Client: The target is a MoaD/ThiS family protein from Streptomyces: MPTLTLPAAFAPLTGGETKLSMDGADTVKNLLDRLFMDHPTLTPRLLCRGRIASWINIYIGEANIRDLAGTATPLADDDQVLVLNAIAGG
The starting nanobody, numbered sequentially, is: QVQLVESGGGLVQPGGSLRLSCVASGFISDFDLNNWFRQAPGKEREFVAGVMIKKDVPYYADSVKGRFTVSRDDAKNTVYLQMNSLKPEDTGVYYCKRVHRNSGDSLWGQGTQVTVSS

Modelled complex:
């Protein structure tokens, strides 16, 4: 199943968990939609005007999804999705 | 060594159809994603549609779902983009891109022009 890792700074918004299992998510968009359904306070942290905020980077392995298909990028069962804040990222 | 060549673009009226082809001149098994992008004059290049080659899983931008279909002929190293119900907003240069999904390394074609106008 795909996994999602959020920046540690987001732990208060998820009840302390920053590493989530996203069983059944088949695209990055589907994964994010489910995340926002479960944790709606994350929406303004990750989105700006309905798009991934410019200070947020989302990776599958070492590839930024901006270099793939953006939120339409398909997910494989063992994919590890990493969300980084530009301030924390590097 | 490996090159991507797009073809099949042209001028078509709104509501018409076109089928684009992306032919790879060599074998690139590690570049598992075959994506189509488009770029209108004065705008940024945007994702349109793609396919995960090994799993044969297509995916689409919301703006083209239900109108565009990705297919492929592996014997010819070709990926197709069938574009139906074309709109003026679909106008642009369409690029084929082959991508290694874990690294982001990619190969680009030179593009084929699609113009939708009455």
């Amino acid at each position: 199943m795909p996994t999602l890792t959020l920046p540690a700074a987001f732990a208060p918004l998820t009840g302390g968990e920053t590493k989530l299992s996203m069983d059944g998510a088949d695209t990055v968009k589907n994964l994010l939609d489910r995340l926002f359904m479960d944790h709606p306070t994350l929406t303004p942290r990750l989105l700006c005007r309905g798009r991934i905020a410019s200070w947020i980077n989302i990776y599958i392995g070492e590839a930024n999804i901006r270099d793939l298909a953006g939120t339409a990028t398909p997910l494989a069962d063992d994919d590890q999705v990493l969300v980084l804040n530009a301030i924390a990222g590097g | 060594q490996v090159q991507l060549v797009e073809s099949g673009g042209g001028l078509v009226q709104p509501g018409g159809s076109l089928r684009l082809s992306c032919v790879a001149s060599g074998f690139i098994s590690d570049f598992d994603l075959n994506n189509w992008f488009r770029q209108a004059p004065g705008k940024e290049r945007e994702f349109v549609a793609g396919v995960m080659i090994k799993k044969d899983v297509p995916y689409y931008a919301d703006s083209v779902k239900g109108r565009f279909t990705v297919s492929r002929d592996d014997a010819k190293n070709t990926v197709y983009l069938q574009m139906n119900s074309l709109k003026p907003e679909d106008t642009g240069v369409y690029y084929c891109k082959r991508v290694h999904r874990n690294s982001g390394d990619s190969l680009w074609g030179q593009g084929t022009q699609v113009t939708v106008s009455s």

Consultant: Every structure and binding effect here is inferred by computation, not measured.

Client: What do the binder swaps Phe31Tyr, Val57Ile and Arg101Val do?

Consultant: Predicted binding improves greatly, making this the template. The start has no reliable placement, whereas now CDR3's Val101 rests against target Ile60 and Ala63 and forms backbone hydrogen bonds with target Glu62 and Ala63. Tyr31 in CDR1 and Ile57 in CDR2 make no lasting contact. Valine suits that nonpolar spot, but the swaps share the credit.

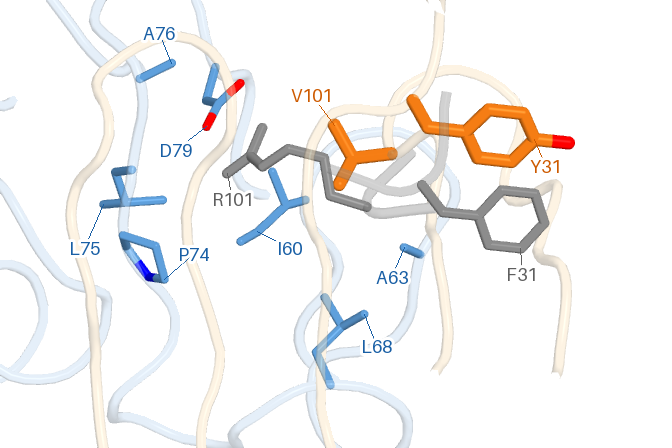
Arg101Val and Phe31Tyr near target Ile60 and Ala63, with old side chains gray, new ones orange and target residues blue. Each close-up shows one of several predicted models, with close polar atoms joined by dashes; a bond that most other predictions lack is treated as absent in the text.

Client: Next, Met52Arg with Asn102Gly?

Consultant: The modelled interaction gets much weaker, with no dependable pose. In the template, CDR2's Met52 lies against target Pro74, Leu75 and Ala76, while Asn102 grazes target Gly61 and Glu62. Losing methionine's packing or loosening CDR3 could be responsible.

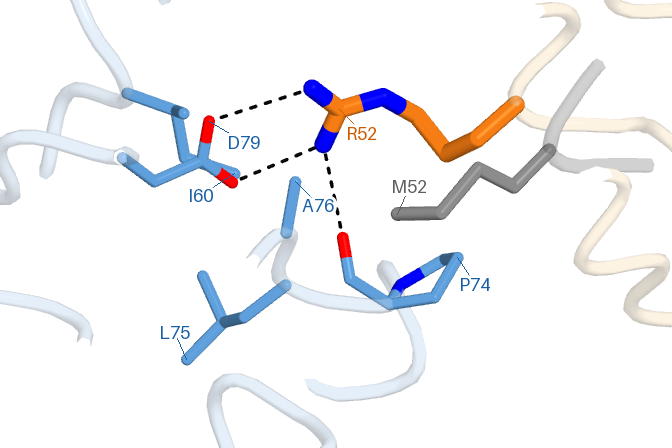
Met52Arg beside target Pro74, Leu75 and Ala76.

Client: And Leu33Asp, Val99Thr and Val101Arg?

Consultant: Predicted binding is essentially unchanged, so the template stays. Binder positions 33 and 99 still touch target Leu68, despite becoming polar. Arg101 keeps the backbone bonds and Ile60 contact, trading packing on Ala63 for a hydrogen bond to target Pro74's backbone and a salt bridge with target Asp79. Gains and losses may cancel.

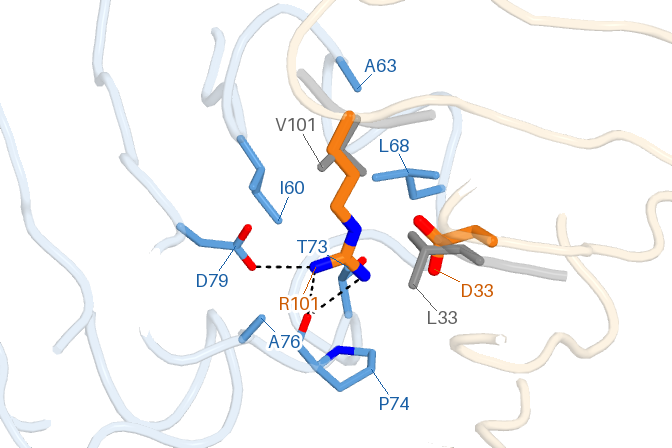
Val101Arg and Leu33Asp near target Ile60, Leu68 and Asp79.

Client: What about Lys54Asp, Tyr59Asn and Val101Trp?

Consultant: They are expected to hurt badly, leaving the placement uncertain. Binder Lys54 has no stable contact to lose, but Tyr59 in CDR2 covers target Ala69 and Pro74, which the smaller asparagine may not manage. Tryptophan could also crowd valine's spot by target Ile60.

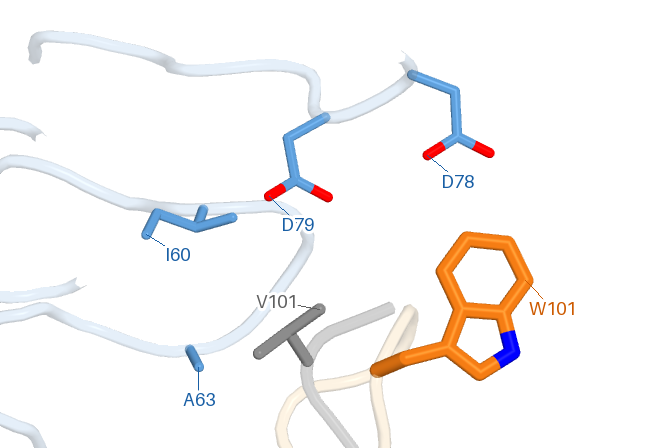
Val101Trp, laid onto the earlier pose, near target Ile60 and Ala63.

Client: How do Val99Phe, Val101Ile and Asn102Gln fare?

Consultant: They are predicted to destabilize the complex severely, and no clear pose emerges. All enlarge CDR3 side chains. Phenylalanine may be too big where Val99 meets target Leu68, though the other swaps could contribute.

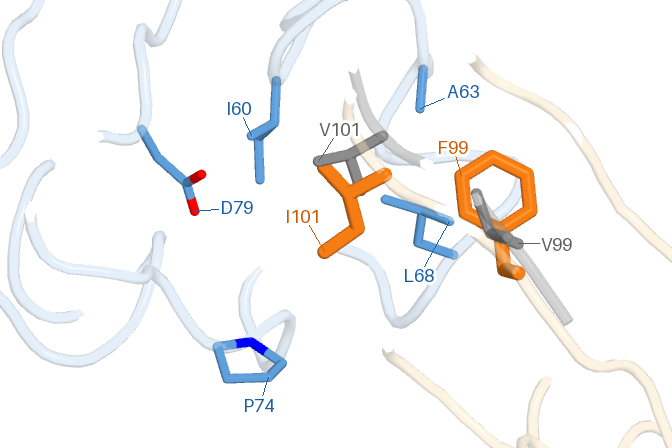
Val101Ile and Val99Phe near target Ile60, Ala63 and Leu68.

Client: What of Met52Arg with Val101Tyr?

Consultant: Predicted binding is plainly improved, and this becomes the template. Arg52 gives up methionine's contacts with target Leu75 and Ala76, but stays against Pro74, hydrogen-bonds to its backbone and forms a salt bridge with target Asp79. Tyr101 lies on target Ile60 and Gly61, hydrogen-bonds to Asp79 and Gly61's backbone, and keeps the backbone bond to Glu62, though it leaves Ala63.

Elsewhere, binder Asn35 gains contact with target Leu68 as Phe37 loses it, and binder Lys55 meets target Ala76 and switches its salt bridge from Asp77 to Asp78. Arg52 also appears in the second round, so its effect seems to depend on its companions.

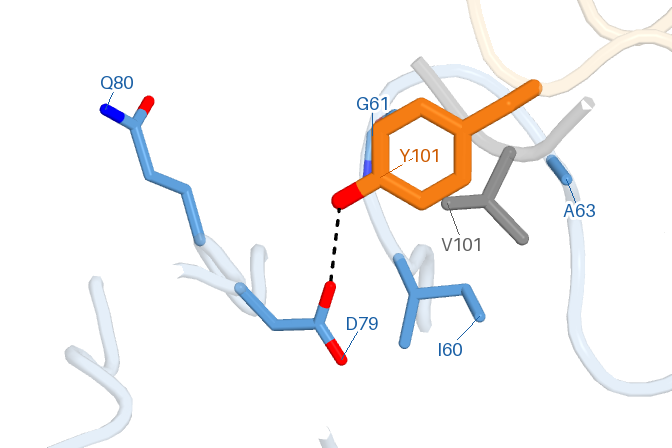
Val101Tyr beside target Ile60, Gly61 and Asp79.

Client: Then Lys55Arg, Tyr59Phe and Ser106Asp?

Consultant: The modelled interaction weakens sharply and loses its defined pose. The first two swaps are conservative, although they alter binder contacts with target Asp78 and Pro74. Asp106 puts a negative charge in CDR3 where serine brushes target Asp67, so repulsion is plausible.

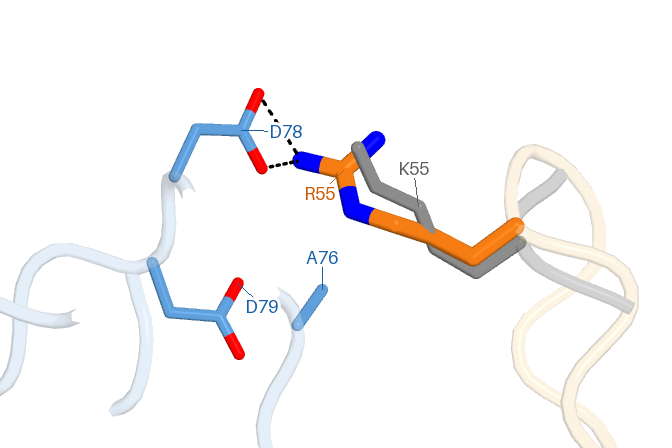
Lys55Arg near target Ala76 and Asp78.

Client: What happens with Lys97Tyr and Tyr101Trp?

Consultant: Predicted binding is greatly reduced, with no trustworthy placement. CDR3's Lys97 lies against target Asp67, forming a salt bridge and a hydrogen bond to its backbone. Tyrosine lacks that charge, while Trp101 lacks the hydroxyl that can bond to target Asp79.

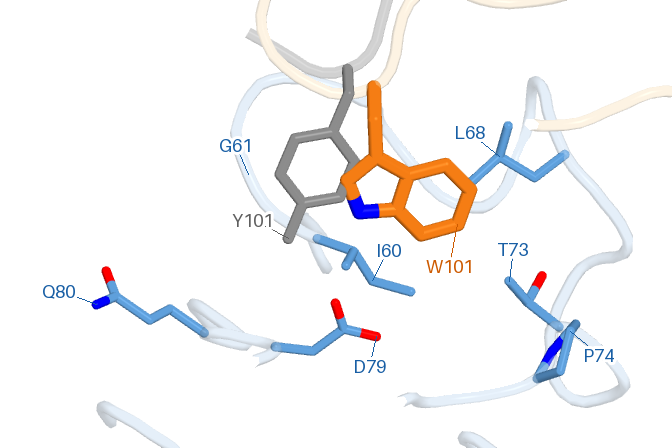
Tyr101Trp near target Ile60, Gly61 and Asp79.

Client: And Ile57Val, Tyr101Phe and Ser103Tyr?

Consultant: These are expected to hurt considerably, and the pose is unresolved. Binder Ile57 touches target Pro74 in this template, and valine shortens its reach. Phe101 keeps the ring without the hydroxyl, while Tyr103 adds bulk near target Glu62. Any could matter.

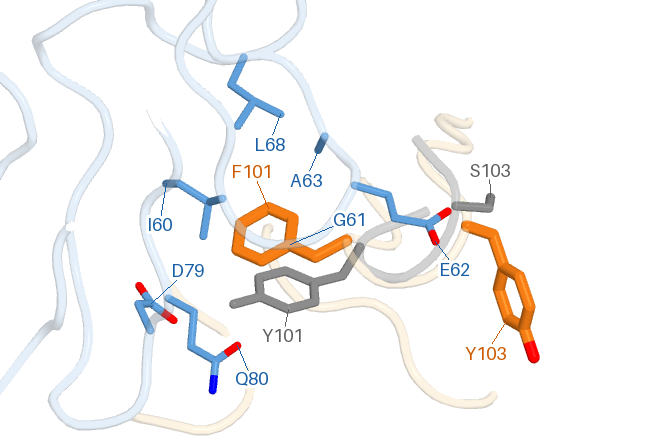
Tyr101Phe and Ser103Tyr near target Ile60, Glu62 and Asp79.

Client: How about Arg52Tyr, Lys97Glu and Val99Arg?

Consultant: A large destabilization is predicted, with no settled pose. The binder loses the positive charges paired with target Asp79 and Asp67. Glu97 may also repel Asp67, and Arg99 brings a long, charged side chain to nonpolar target Leu68.

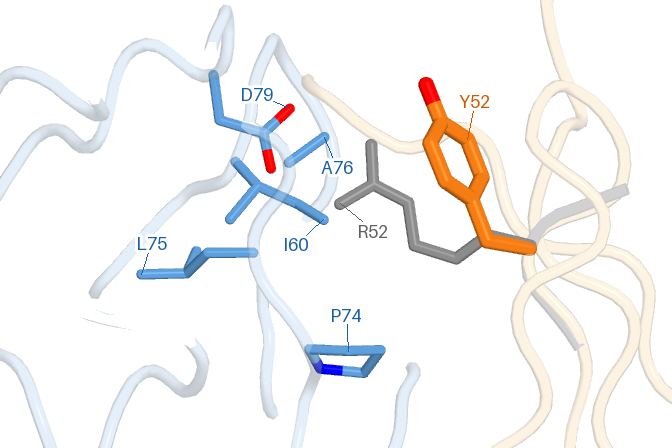
Arg52Tyr, laid onto the earlier pose, near target Pro74 and Asp79.

Client: Next, Lys97Ser, Tyr101Thr and Gly104Leu?

Consultant: Predicted binding falls steeply, and the placement becomes doubtful. Serine cannot replace lysine's salt bridge to target Asp67, and threonine is probably too short to span target Ile60 and Asp79. Leucine may crowd the spot where binder Gly104 skims target Glu62, Ala63 and Asp67.

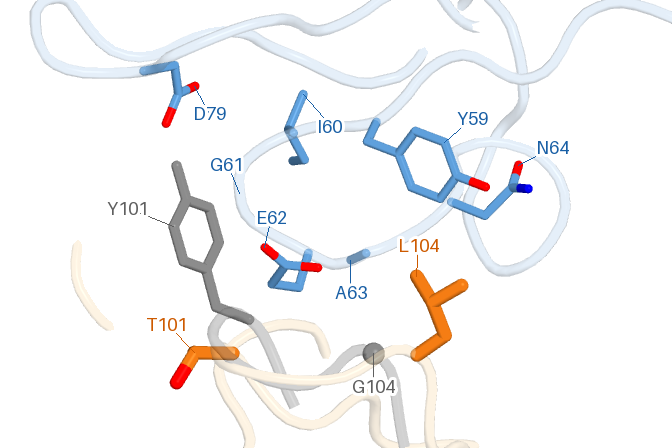
Tyr101Thr and Gly104Leu, laid onto the earlier pose, near target Ile60, Glu62 and Ala63.

Client: What do Tyr59Met, Tyr101Ser and Asn102His give?

Consultant: A far weaker modelled interaction, without a credible pose. The binder loses the rings covering target Ala69 and Pro74 on one side and Ile60 and Gly61 on the other. That likely matters more than Asn102's glancing contact with target Glu62.

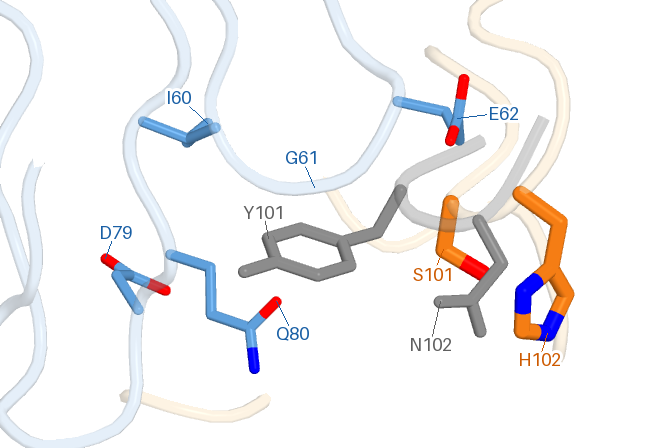
Tyr101Ser and Asn102His, laid onto the earlier pose, near target Ile60, Gly61 and Glu62.

Client: And Tyr101Trp with Asn102Gly?

Consultant: The pair is expected to hurt greatly, leaving no firm pose. Asn102 hardly reaches target Glu62, so suspicion falls on tryptophan, which may fit poorly between target Ile60 and Asp79. It is never tested alone, however.

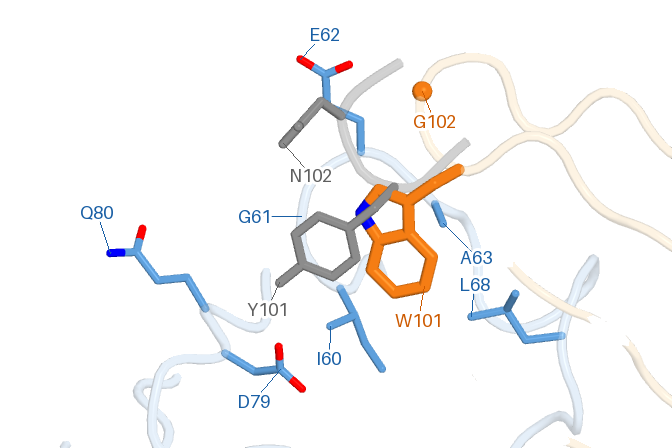
Tyr101Trp and Asn102Gly near target Ile60, Glu62 and Asp79.

Client: What about Arg52Trp, Lys97Tyr and Gly104Val?

Consultant: Predicted binding is much reduced, and the binder has no assured position. Aromatic rings cannot reproduce the salt bridges to target Asp79 and Asp67, and Val104 may restrict a loop passing close to the target.

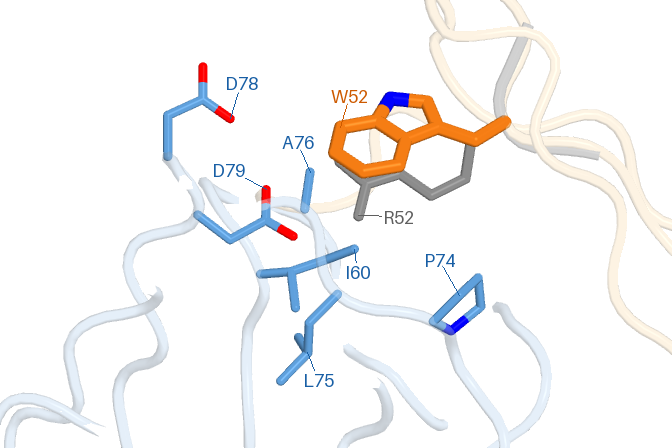
Arg52Trp, laid onto the earlier pose, near target Pro74 and Asp79.

Client: Then Arg52Phe, Tyr101Phe and Ser103Asn?

Consultant: The complex is predicted to be far less stable, its pose unclear. The phenylalanines remove both of these binder positions' polar bonds to target Asp79, perhaps leaving its charge poorly satisfied. Ser103 has only a marginal contact with target Glu62.

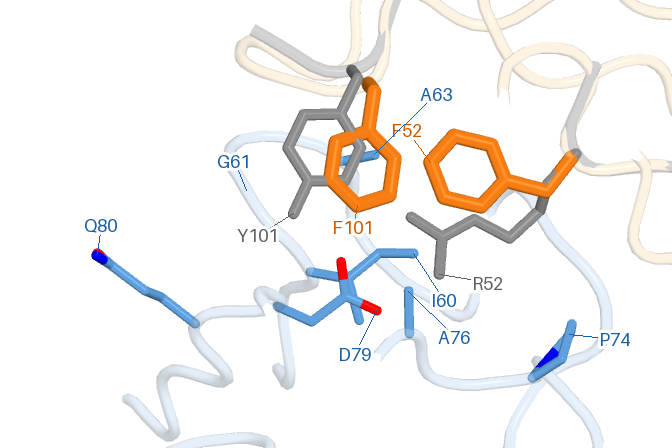
Tyr101Phe and Arg52Phe, laid onto the earlier pose, near target Ile60, Pro74 and Asp79.

Client: How do Asn35Tyr, Val99Asn and Ser103Arg do?

Consultant: The modelled interaction becomes much weaker, with no convincing placement. Binder Asn35, in CDR1, and Val99 both touch target Leu68. Tyrosine may overfill that space, and asparagine may match it less well than valine or the similarly branched threonine. Arg103's role is unclear.

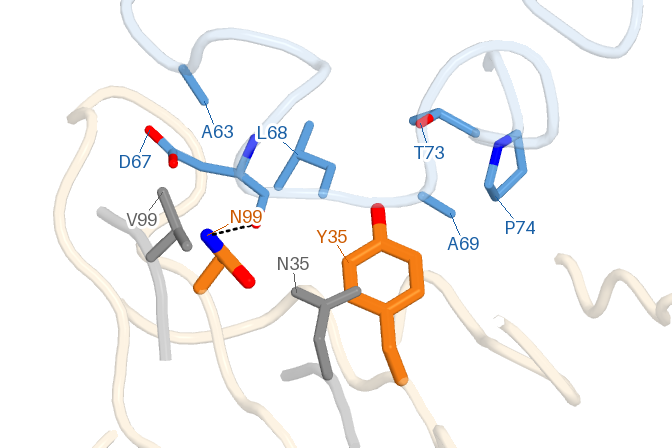
Asn35Tyr and Val99Asn around target Leu68.

Client: And Arg52Gly, Tyr101Phe and Ser103Leu?

Consultant: They are expected to hurt heavily, and no reliable pose remains. Glycine removes the side chain touching target Pro74, and target Asp79 again loses both polar partners. Every Phe101 variant also changes binder Ser103, so the hydroxyl's importance remains an inference.

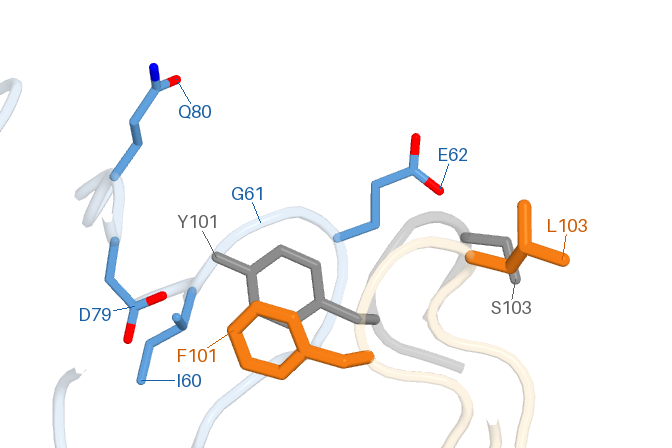
Tyr101Phe and Ser103Leu near target Ile60, Glu62 and Asp79.

Client: What of His100Asn, Asn102Gly and Ser106Val?

Consultant: Predicted binding clearly improves, making this the template. Val106 sits against target Asp67, which serine only brushes. Binder positions 100 and 102 still just graze target Ala63 and Glu62. Valine's extra packing may explain the gain, though it is not isolated. Gly102 is tolerated here, so it cannot by itself account for the earlier losses.

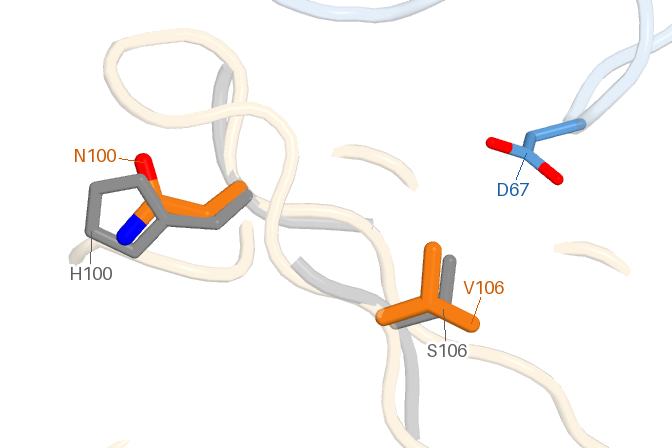
Ser106Val and His100Asn, with target Asp67.

Client: Which design is best overall?

Consultant: This one, with a confidently modelled interface and far better predicted binding than the start. It carries Phe31Tyr, Met52Arg, Val57Ile, His100Asn, Arg101Tyr, Asn102Gly and Ser106Val: QVQLVESGGGLVQPGGSLRLSCVASGFISDYDLNNWFRQAPGKEREFVAGVRIKKDIPYYADSVKGRFTVSRDDAKNTVYLQMNSLKPEDTGVYYCKRVNYGSGDVLWGQGTQVTVSS

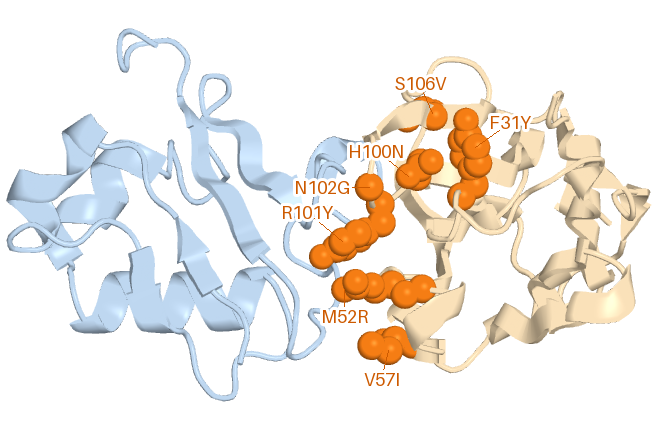
The final complex, target pale blue and binder pale orange, with side chains that differ from the start as orange spheres.

Client: What does this target want from a binder?

Consultant: The predictions favor positive side chains facing its aspartates: binder Arg52 at Asp79, Lys55 at Asp78 and Lys97 at Asp67, with Val106 packing there too. They favor tyrosine at binder position 101, covering target Ile60 and Gly61 and bonding to Asp79, while its backbone pairs with Glu62.

Around target Leu68, they favor modestly sized binder residues: Leu33, Asn35 and Val99. Target Ala69 and Pro74 suit nonpolar surfaces, supplied by binder Tyr59, Ile57 and framework Phe47.

They disfavor removing those positive charges, placing acids near target Asp67, adding bulk at binder positions 35, 99, 103 or 104, and replacing Tyr101 with other rings or small polar residues. Since the swaps always come in groups, each preference is an inference.